Q: What is the target?

A: It is a protein phosphatase from Phytophthora, or possibly one domain of it. The binder is an antibody Fv, with chains VH and VL.

Q: These are the starting sequences.

Target: MGEQFELNIQEGDVIVLGTDGLFDNLFPKQITSLLDTVLPSSSELDQHSMEKVASCIAHTAHKAAKGTKTKTPFALAAQEAGYEYLGGKMDDITVITSLVTATEK

Binder: VH: QVQLQESGPGLVKPSQTLSLSCTVSGGSVTDYTYIWSWIRQYPGKGLEWIGYIYYDGTTNYNPSLKSRITISQHTSENQFSLKLNSVTVADTAVYYCARLLIVALDDDDTDIWGQGTMVTVSS VL: QSVLTQPPSASGSPGQSVTISCTGTSSSDLGRRFVSWYQHHPGKAPKLIISELLPRPSGVPDRFSGSKSGNTASLTVSGLQAEDEAEYYCSSLDSSGNIVFGGGTKLTVL

Folding the sequences together gives this model.
């Protein structure tokens, strides 16, 4: 069952979509740090840079998922629920990045 | 355990190119979660970031130095290097290489700095 | 010059608390960036002491703490000791991915 959301976006924003395998293994601030580091200045953003950063995010999430001691969103949630859990959660990881651009025509 | 070691000449003449190398042991220069950075400190002054190189060879340089900097990755030697062209006395500083975190994935993960190497620019 | 603003000096007596501020710019808005603090004793490499991404690094006493409110980050050193006398730098990223440092604060223990 899908939910509807309304979000305010601006030209130059980057939208990151992912499966649970992404967000179970990387915190939002970690994803933001990867975006800030890997992407060039906003004037040089294009499809290639979007594909590159998506790949980087996916590979980093995969590295976290394989970690046995990594602090991940999944491990934190499990610990808050009272389970003894360390490390990542192996799951399928899909990452899509999109650049918000001005409407042409 | 990861260690970084700077190497290169301690004395360089004005107008020449300063070349430094950083050898990484106990880890890989191609690790996704780090940036491989050069930082310097002038005598009696604060720290100045020079630039970094990412795992895929992408670089980002301090805009004030960008025209004179080249940072390169040497994956077969597990090294990264700094070239700074057209040096002057103002480039006299302690130069550090550092592995800096982009993303902390493990509790024992941290920034790693080399010991620093003093470079004097003098005729 | 530094992009992040720190006071050039701070001081306190043993046992007291000292707070060092770090204020960003429009291009280095600390509310949107991770902030790190480095301790630098002359003649040694800078040492990471506080990061928003990490638990406390090994060997860093719990009397060092960091906080952030809006565009200002703060490092607090409580229970001041003689060995805390050093230079302290805040660090972050700007909007172009450049690493920026504050100008440094010389902490004197009286």
């Amino acid at each position: 069952m899908g939910e509807q959301f309304e979000l305010n976006i601006q030209e130059g924003d980057v939208i990151v979509l992912g499966t649970d395998g992404l967000f179970d293994n990387l915190f939002p601030k970690q994803i933001t740090s990867l975006l800030d580091t890997v992407l060039p200045s906003s004037s040089e953003l294009d499809q290639h840079s979007m594909e590159k950063v998506a790949s980087c995010i996916a590979h980093t999430a995969h590295k976290a998922a394989k970690g046995t001691k990594t602090k991940t969103p999944f491990a934190l949630a499990a610990q808050e629920a009272g389970y003894e859990y360390l490390g990542g959660k192996m799951d399928d990881i899909t990452v899509i990045t999109s650049l918000v651009t001005a409407t042409e025509k | 355990q990861v260690q970084l070691q700077e190497s290169g000449p301690g004395l360089v003449k004005p107008s020449q190119t300063l070349s430094l190398s950083c050898t990484v042991s106990g880890g890989s220069v191609t690790d996704y979660t780090y940036i491989w950075s050069w930082i310097r400190q002038y005598p009696g002054k604060g720290l100045e970031w020079i630039g970094y190189i990412y795992y895929d060879g992408t670089t980002n340089y301090n805009p004030s130095l960008k025209s004179r900097i080249t940072i390169s990755q040497h994956t077969s030697e597990n090294q990264f290097s700094l070239k700074l062209n057209s040096v002057t006395v103002a480039d006299t500083a302690v130069y550090y290489c550092a592995r800096l975190l982009i993303v902390a994935l493990d509790d024992d993960d941290t920034d790693i700095w080399g010991q620093g190497t003093m470079v004097t620019v003098s005729s | 010059q530094s992009v992040l603003t720190q006071p050039p000096s701070a001081s306190g007596s043993p046992g007291q608390s000292v707070t060092i501020s770090c204020t960003g710019t429009s291009s280095s808005d600390l509310g949107r960036r991770f902030v790190s603090w480095y301790q630098h004793h002359p003649g040694k490499a800078p040492k990471l002491i506080i990061s928003e991404l990490l638990p406390r690094p090994s060997g860093v006493p719990d009397r060092f703490s960091g906080s952030k409110s809006g565009n200002t980050a703060s490092l607090t050193v409580s229970g001041l000791q003689a060995e805390d006398e050093a230079e302290y730098y805040c660090s972050s990223l700007d909007s172009s991915g450049n690493i920026v440092f504050g100008g440094g604060t010389k902490l004197t223990v009286l």

Where is the site?

A: It is mostly helical, covering target K29 to V38 and K52 to A64, with T70 and K71 in a loop. Numbering is sequential along each chain rather than following an antibody scheme. All structures and outcomes here are model predictions, so experiments might show something different.

Q: Step 1 is VH L105Q, in CDR-H3. The leucine packs against target T60, K63 and A64, and its backbone hydrogen-bonds to T70. What happens?

A: Predicted affinity is about the same, so the starting design stays. Glutamine keeps only the K63 contact, while VL L93 picks up target T37. The leucine's wider packing seems dispensable here.

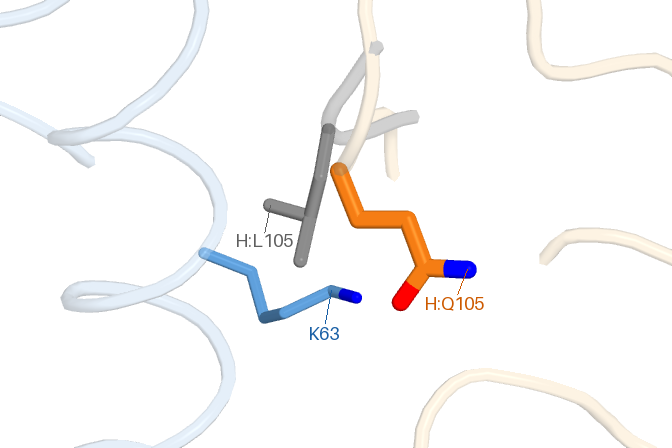
VH L105Q beside target K63, with the old binder laid onto the new pose, the old side chain gray, the new one orange and target residues blue. Each close-up shows one of several predicted models, with close polar atoms joined by dashes; the text counts only contacts that most of the models share.

Q: What about VH Y54L, in CDR-H2, where the tyrosine lies against target T37, V38 and C56?

A: This edit is expected to enhance affinity, and it gives the best design so far. Leucine touches only V38. Elsewhere, VH D107 reaches target K69 and VH L105 leaves A64. A smaller aliphatic side chain may fit this largely nonpolar patch more easily than a ring.

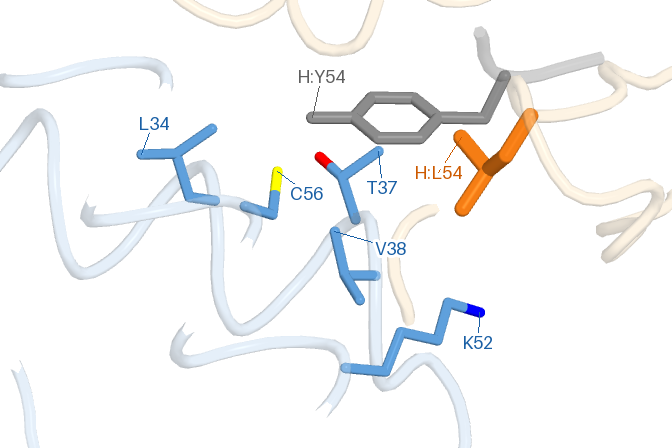
VH Y54L with target L34, T37, V38, K52 and C56.

Q: In that design, VH N60 in CDR-H2 rests on target P40. How does N60E fare?

A: It brings a predicted loss and is dropped. Glutamate finds no steady partner, and among other shifts VH Y52 loses its packing on target T37. A charged group is probably a poor match for proline's nonpolar ring.

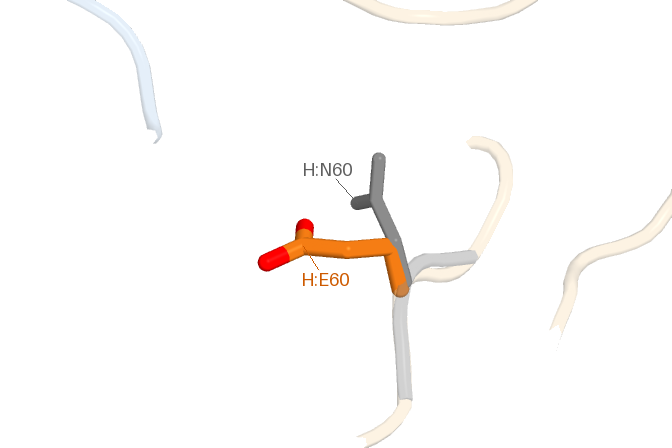
VH N60E, with the old binder laid onto the new pose and no target residue near enough to draw.

Q: VH Y55, also in CDR-H2, only grazes target K52 and C56. What does Y55F do?

A: Affinity is expected to hold level, and the tyrosine stays. Phenylalanine packs on K52, while VH Y52 loses a hydrogen bond to the target T37 backbone. The hydroxyl that is removed appears to contribute little.

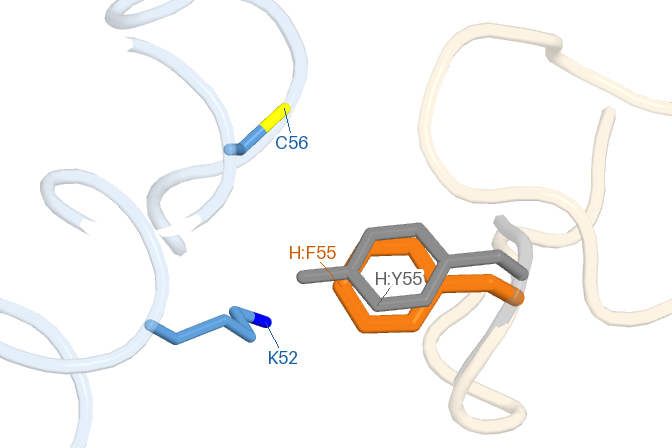
VH Y55F with target K52 and C56.

Q: The next step returns to VH N60 and its contact with target P40. What comes of N60D?

A: The predicted loss is large, so asparagine remains. Aspartate, like glutamate, makes no steady target contact. Since it is nearly the same size as asparagine, the trouble is likely the negative charge or the missing amide NH2, rather than bulk.

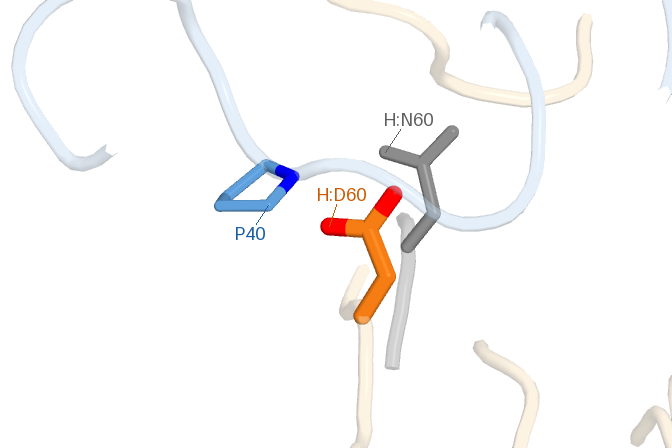
VH N60D with target P40.

Q: Now VH L54F, N60Y and D106P come together. L54 touches target V38, N60 touches P40, and D106 in CDR-H3 just brushes T70. What is the result?

A: The combination is expected to reduce affinity sharply and is discarded. The binder has no reliable predicted placement, so new contacts cannot be read. Two bulky rings and a proline's backbone constraint could each disturb the fit, and none can be singled out.

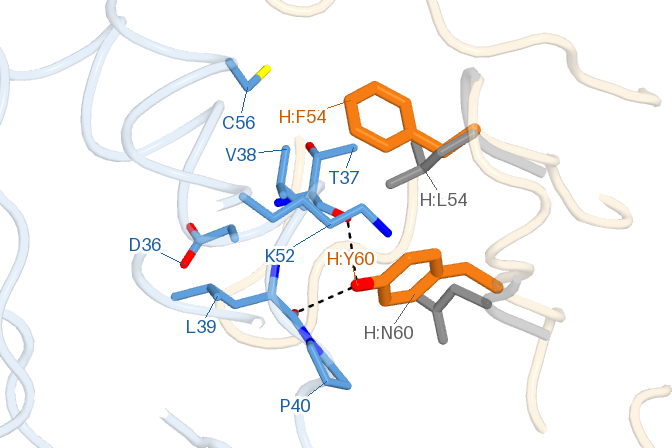
VH L54F and N60Y with target D36 to P40, K52 and C56.

Q: What about VL R32P, R33K and L54S? In CDR-L1, R32 skims target K29 and R33 forms a salt bridge with D36. VL L54, in CDR-L2, has no steady contact.

A: There is no clear predicted change, and none of the three is kept. The proline and serine make no steady contact, and the lysine only grazes D36. Its positive charge may still suit that acidic spot, and added packing by VL F34 on target S33 may compensate.

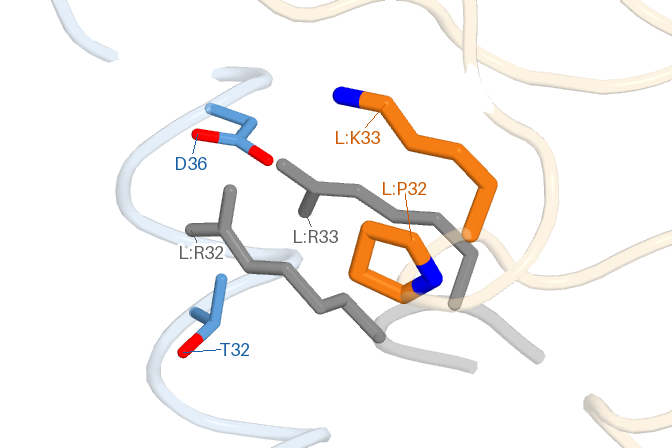
VL R33K and R32P with target T32 and D36.

Q: In CDR-H1, VH Y32 packs against target H59. What if the edit is Y32H?

A: Predicted affinity hardly moves, so tyrosine is retained. Histidine keeps the H59 contact and adds packing and a hydrogen bond with target S55. Either ring seems adequate against this helix.

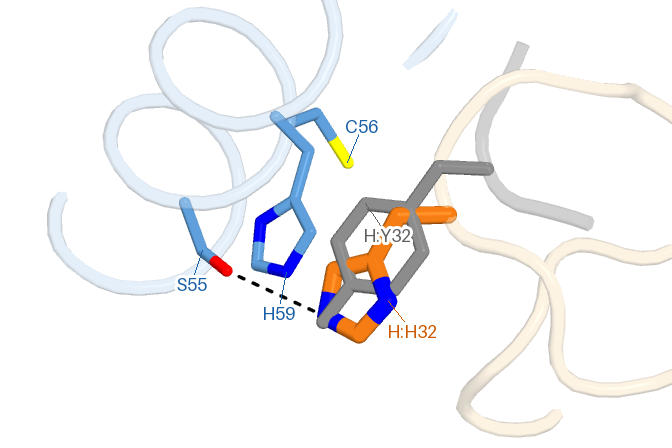
VH Y32H with target S55, C56 and H59.

Q: VL L93, in CDR-L3, sits against target S33. How does L93E compare?

A: It comes out about even in predicted affinity and is set aside. Glutamate hydrogen-bonds to target T37 but also lies near the negative charge of D36. The bond and the repulsion may roughly cancel.

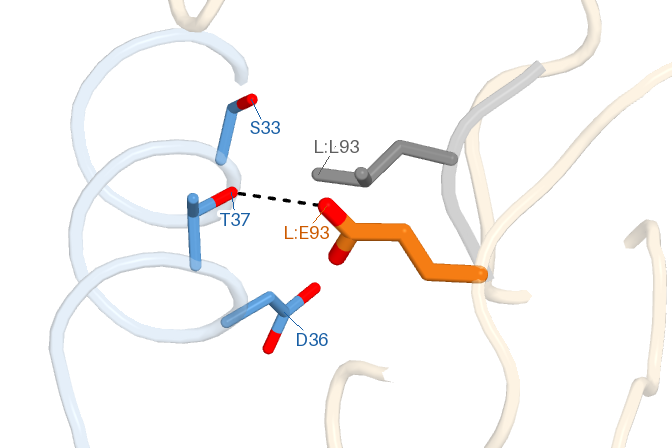
VL L93E with target S33, D36 and T37.

Q: The next step changes CDR-H3 with VH V103P, D106K and D109Y. V103 packs on target Q30, while the aspartates lightly touch T70 and K63, respectively. What follows?

A: Affinity is expected to stay much the same, and the set is not adopted. Proline spreads across target Q30, S33 and L34, lysine still only brushes T70, and tyrosine has no steady partner. VH I102 and L105 lose some packing, which may offset the additions. Neither acidic side chain looks essential in this combination.

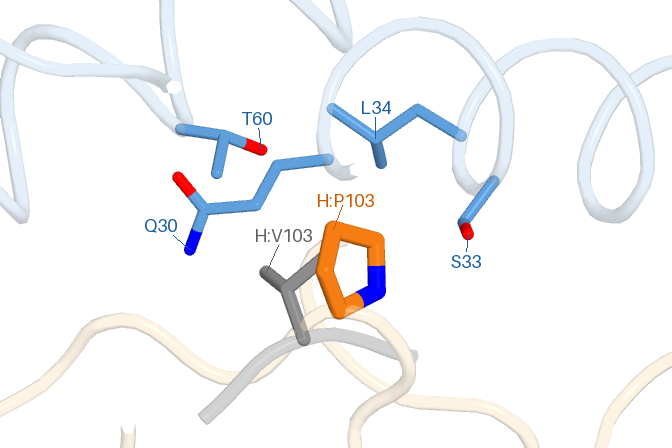
VH V103P with target Q30, S33, L34 and T60.

Q: VH Y52, in CDR-H2, packs on target T37 and hydrogen-bonds to its backbone. What is the effect of Y52H?

A: No real change in affinity is predicted, and Y52 stays. The shorter histidine makes no steady target contact. New contacts elsewhere, including a backbone hydrogen bond from VH I102 to target S33, may make up the difference.

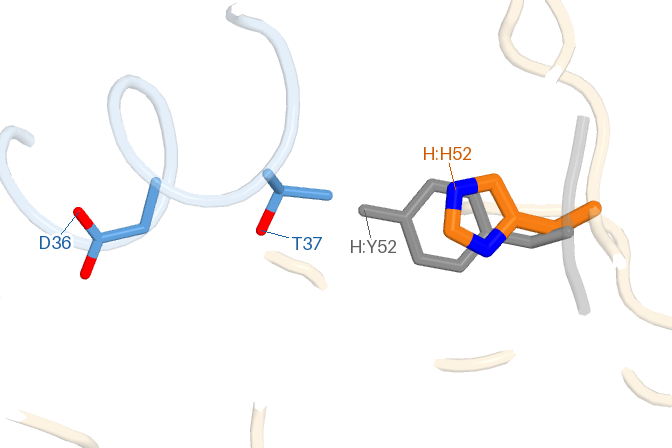
VH Y52H with target D36 and T37.

Q: What about VH Y55F and T58S with VL G97N? Y55 grazes target K52 and C56, T58 in CDR-H2 hydrogen-bonds to K52, and G97 in CDR-L3 barely reaches D36.

A: Together they give a predicted gain and become the best design so far. Phenylalanine packs on C56, serine keeps the K52 bond, and asparagine hydrogen-bonds to the target L39 backbone. VH L105 also gains a backbone bond with target K71, though some packing is lost elsewhere. Y55F alone was neutral, which points to the other edits or the combination. The asparagine's added reach is one plausible contributor.

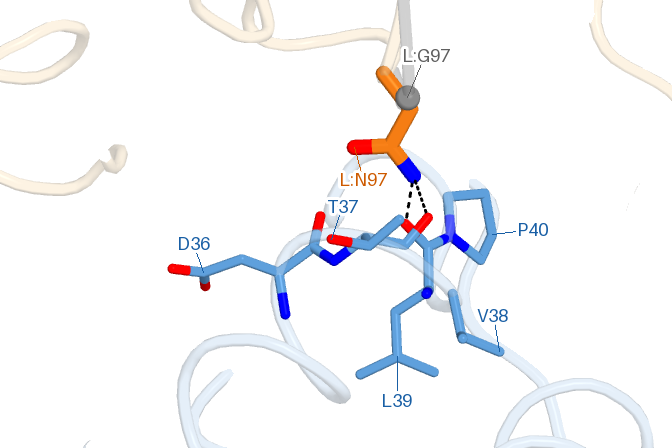
VL G97N with target D36 to P40, with the old binder laid onto the new pose.

Q: In this design, VL R33 hydrogen-bonds to the backbone of target D36. What does R33F do?

A: It is expected to reduce affinity, so arginine stays. Phenylalanine only skims D36, and VH L105 and D107 lose contacts with target K71. Lysine also touched D36 weakly but was tolerated, albeit alongside other edits. That suggests a positive, polar side chain matters more than any one bond.

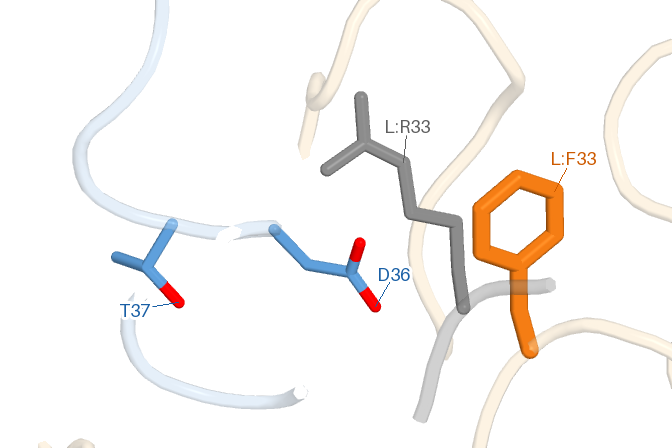
VL R33F with target D36 and T37.

Q: VL P57, in CDR-L2, has no steady target contact. How does P57V turn out?

A: Predicted affinity is essentially unchanged, and the edit is left out. Valine makes no steady contact either. VH D108 gains a salt bridge with target K69 while VH L105 loses its backbone bond with K71, perhaps an even trade.

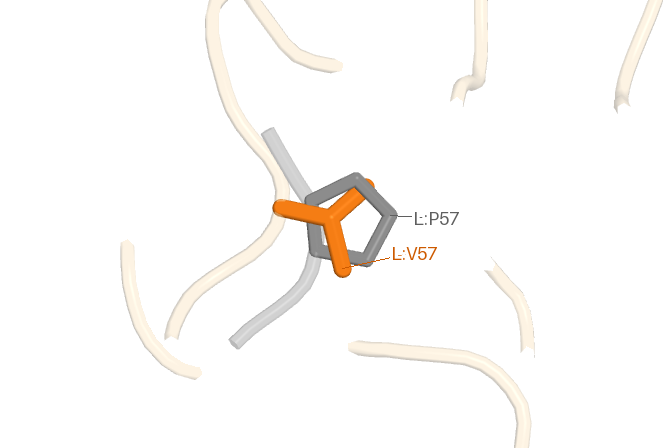
VL P57V, with no target residue near enough to draw.

Q: VH W36, in CDR-H1, also lacks a steady target contact. What about W36L?

A: This step is expected to enhance affinity and yields the best design so far. Leucine has no steady contact of its own. VH Y52 regains packing on target T37, and VH L105 regains T60 and T70, while hydrogen bonds to target K63, K71 and L39 disappear. The contacts do not clearly explain the gain, though a smaller side chain might let the loops settle differently.

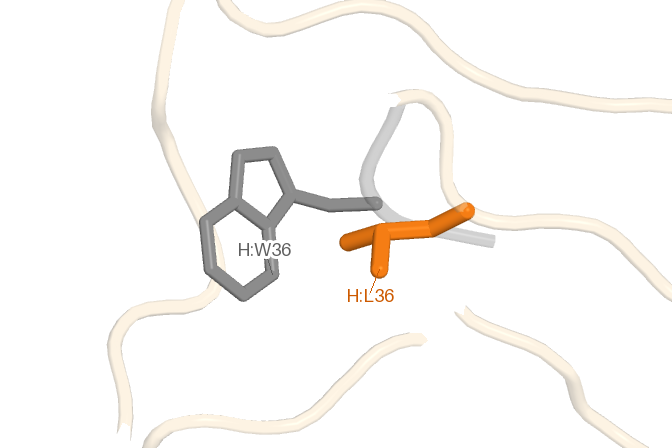
VH W36L, with no target residue near enough to draw.

Q: VL L53, in CDR-L2, packs against target K29 and S33. What happens with L53Y?

A: There is neither a clear predicted gain nor a loss, so leucine remains. Tyrosine just brushes S33, while VL N97 recovers its bond to the target L39 backbone and VH Y52 loses packing on T37. The larger ring seems to offer nothing extra here.

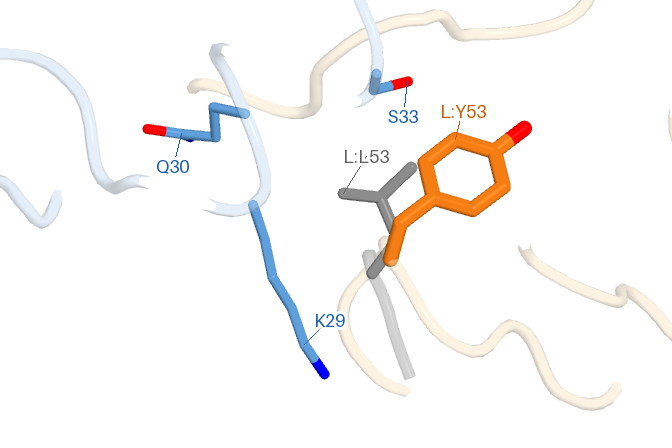
VL L53Y with target K29, Q30 and S33.

Q: Which design is best overall?

A: It is the one carrying VH W36L, Y54L, Y55F and T58S with VL G97N. Its predicted gain over the start is large, and its modelled interface is moderately confident.

Final design: VH: QVQLQESGPGLVKPSQTLSLSCTVSGGSVTDYTYILSWIRQYPGKGLEWIGYILFDGSTNYNPSLKSRITISQHTSENQFSLKLNSVTVADTAVYYCARLLIVALDDDDTDIWGQGTMVTVSS VL: QSVLTQPPSASGSPGQSVTISCTGTSSSDLGRRFVSWYQHHPGKAPKLIISELLPRPSGVPDRFSGSKSGNTASLTVSGLQAEDEAEYYCSSLDSSNNIVFGGGTKLTVL

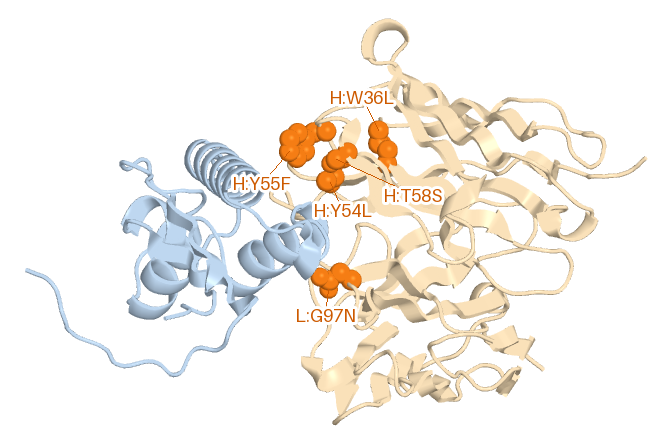
The whole final complex, with the target pale blue, the binder pale orange and the side chains that differ from the start as orange spheres.

Q: What does this target want from a binder?

A: The predictions favor a nonpolar center bordered by complementary charges. VH I102 and V103 cover target Q30, S33, L34 and T37, VH L105 lies on T60, K63 and A64, and VL F34 and L53 pack near K29. Acidic VH D31, D56 and D107 pair with target K63, K52 and K71, respectively. Those three and I102 were never varied, so their importance is inferred from contacts alone.

Among the edited positions, the predictions prefer leucine to tyrosine at VH 54, against target V38, and leucine to tryptophan at VH 36, which makes no steady contact. They favor a positive side chain at VL 33, facing target D36. As a set, they also favor phenylalanine at VH 55 and serine at VH 58, beside target K52, with asparagine at VL 97, beside D36.

They argue against acidic residues at VH 60, phenylalanine at VL 33, and the combination of VH L54F, N60Y and D106P. Extra contacts alone are a poor guide, since several edits add them with no predicted gain.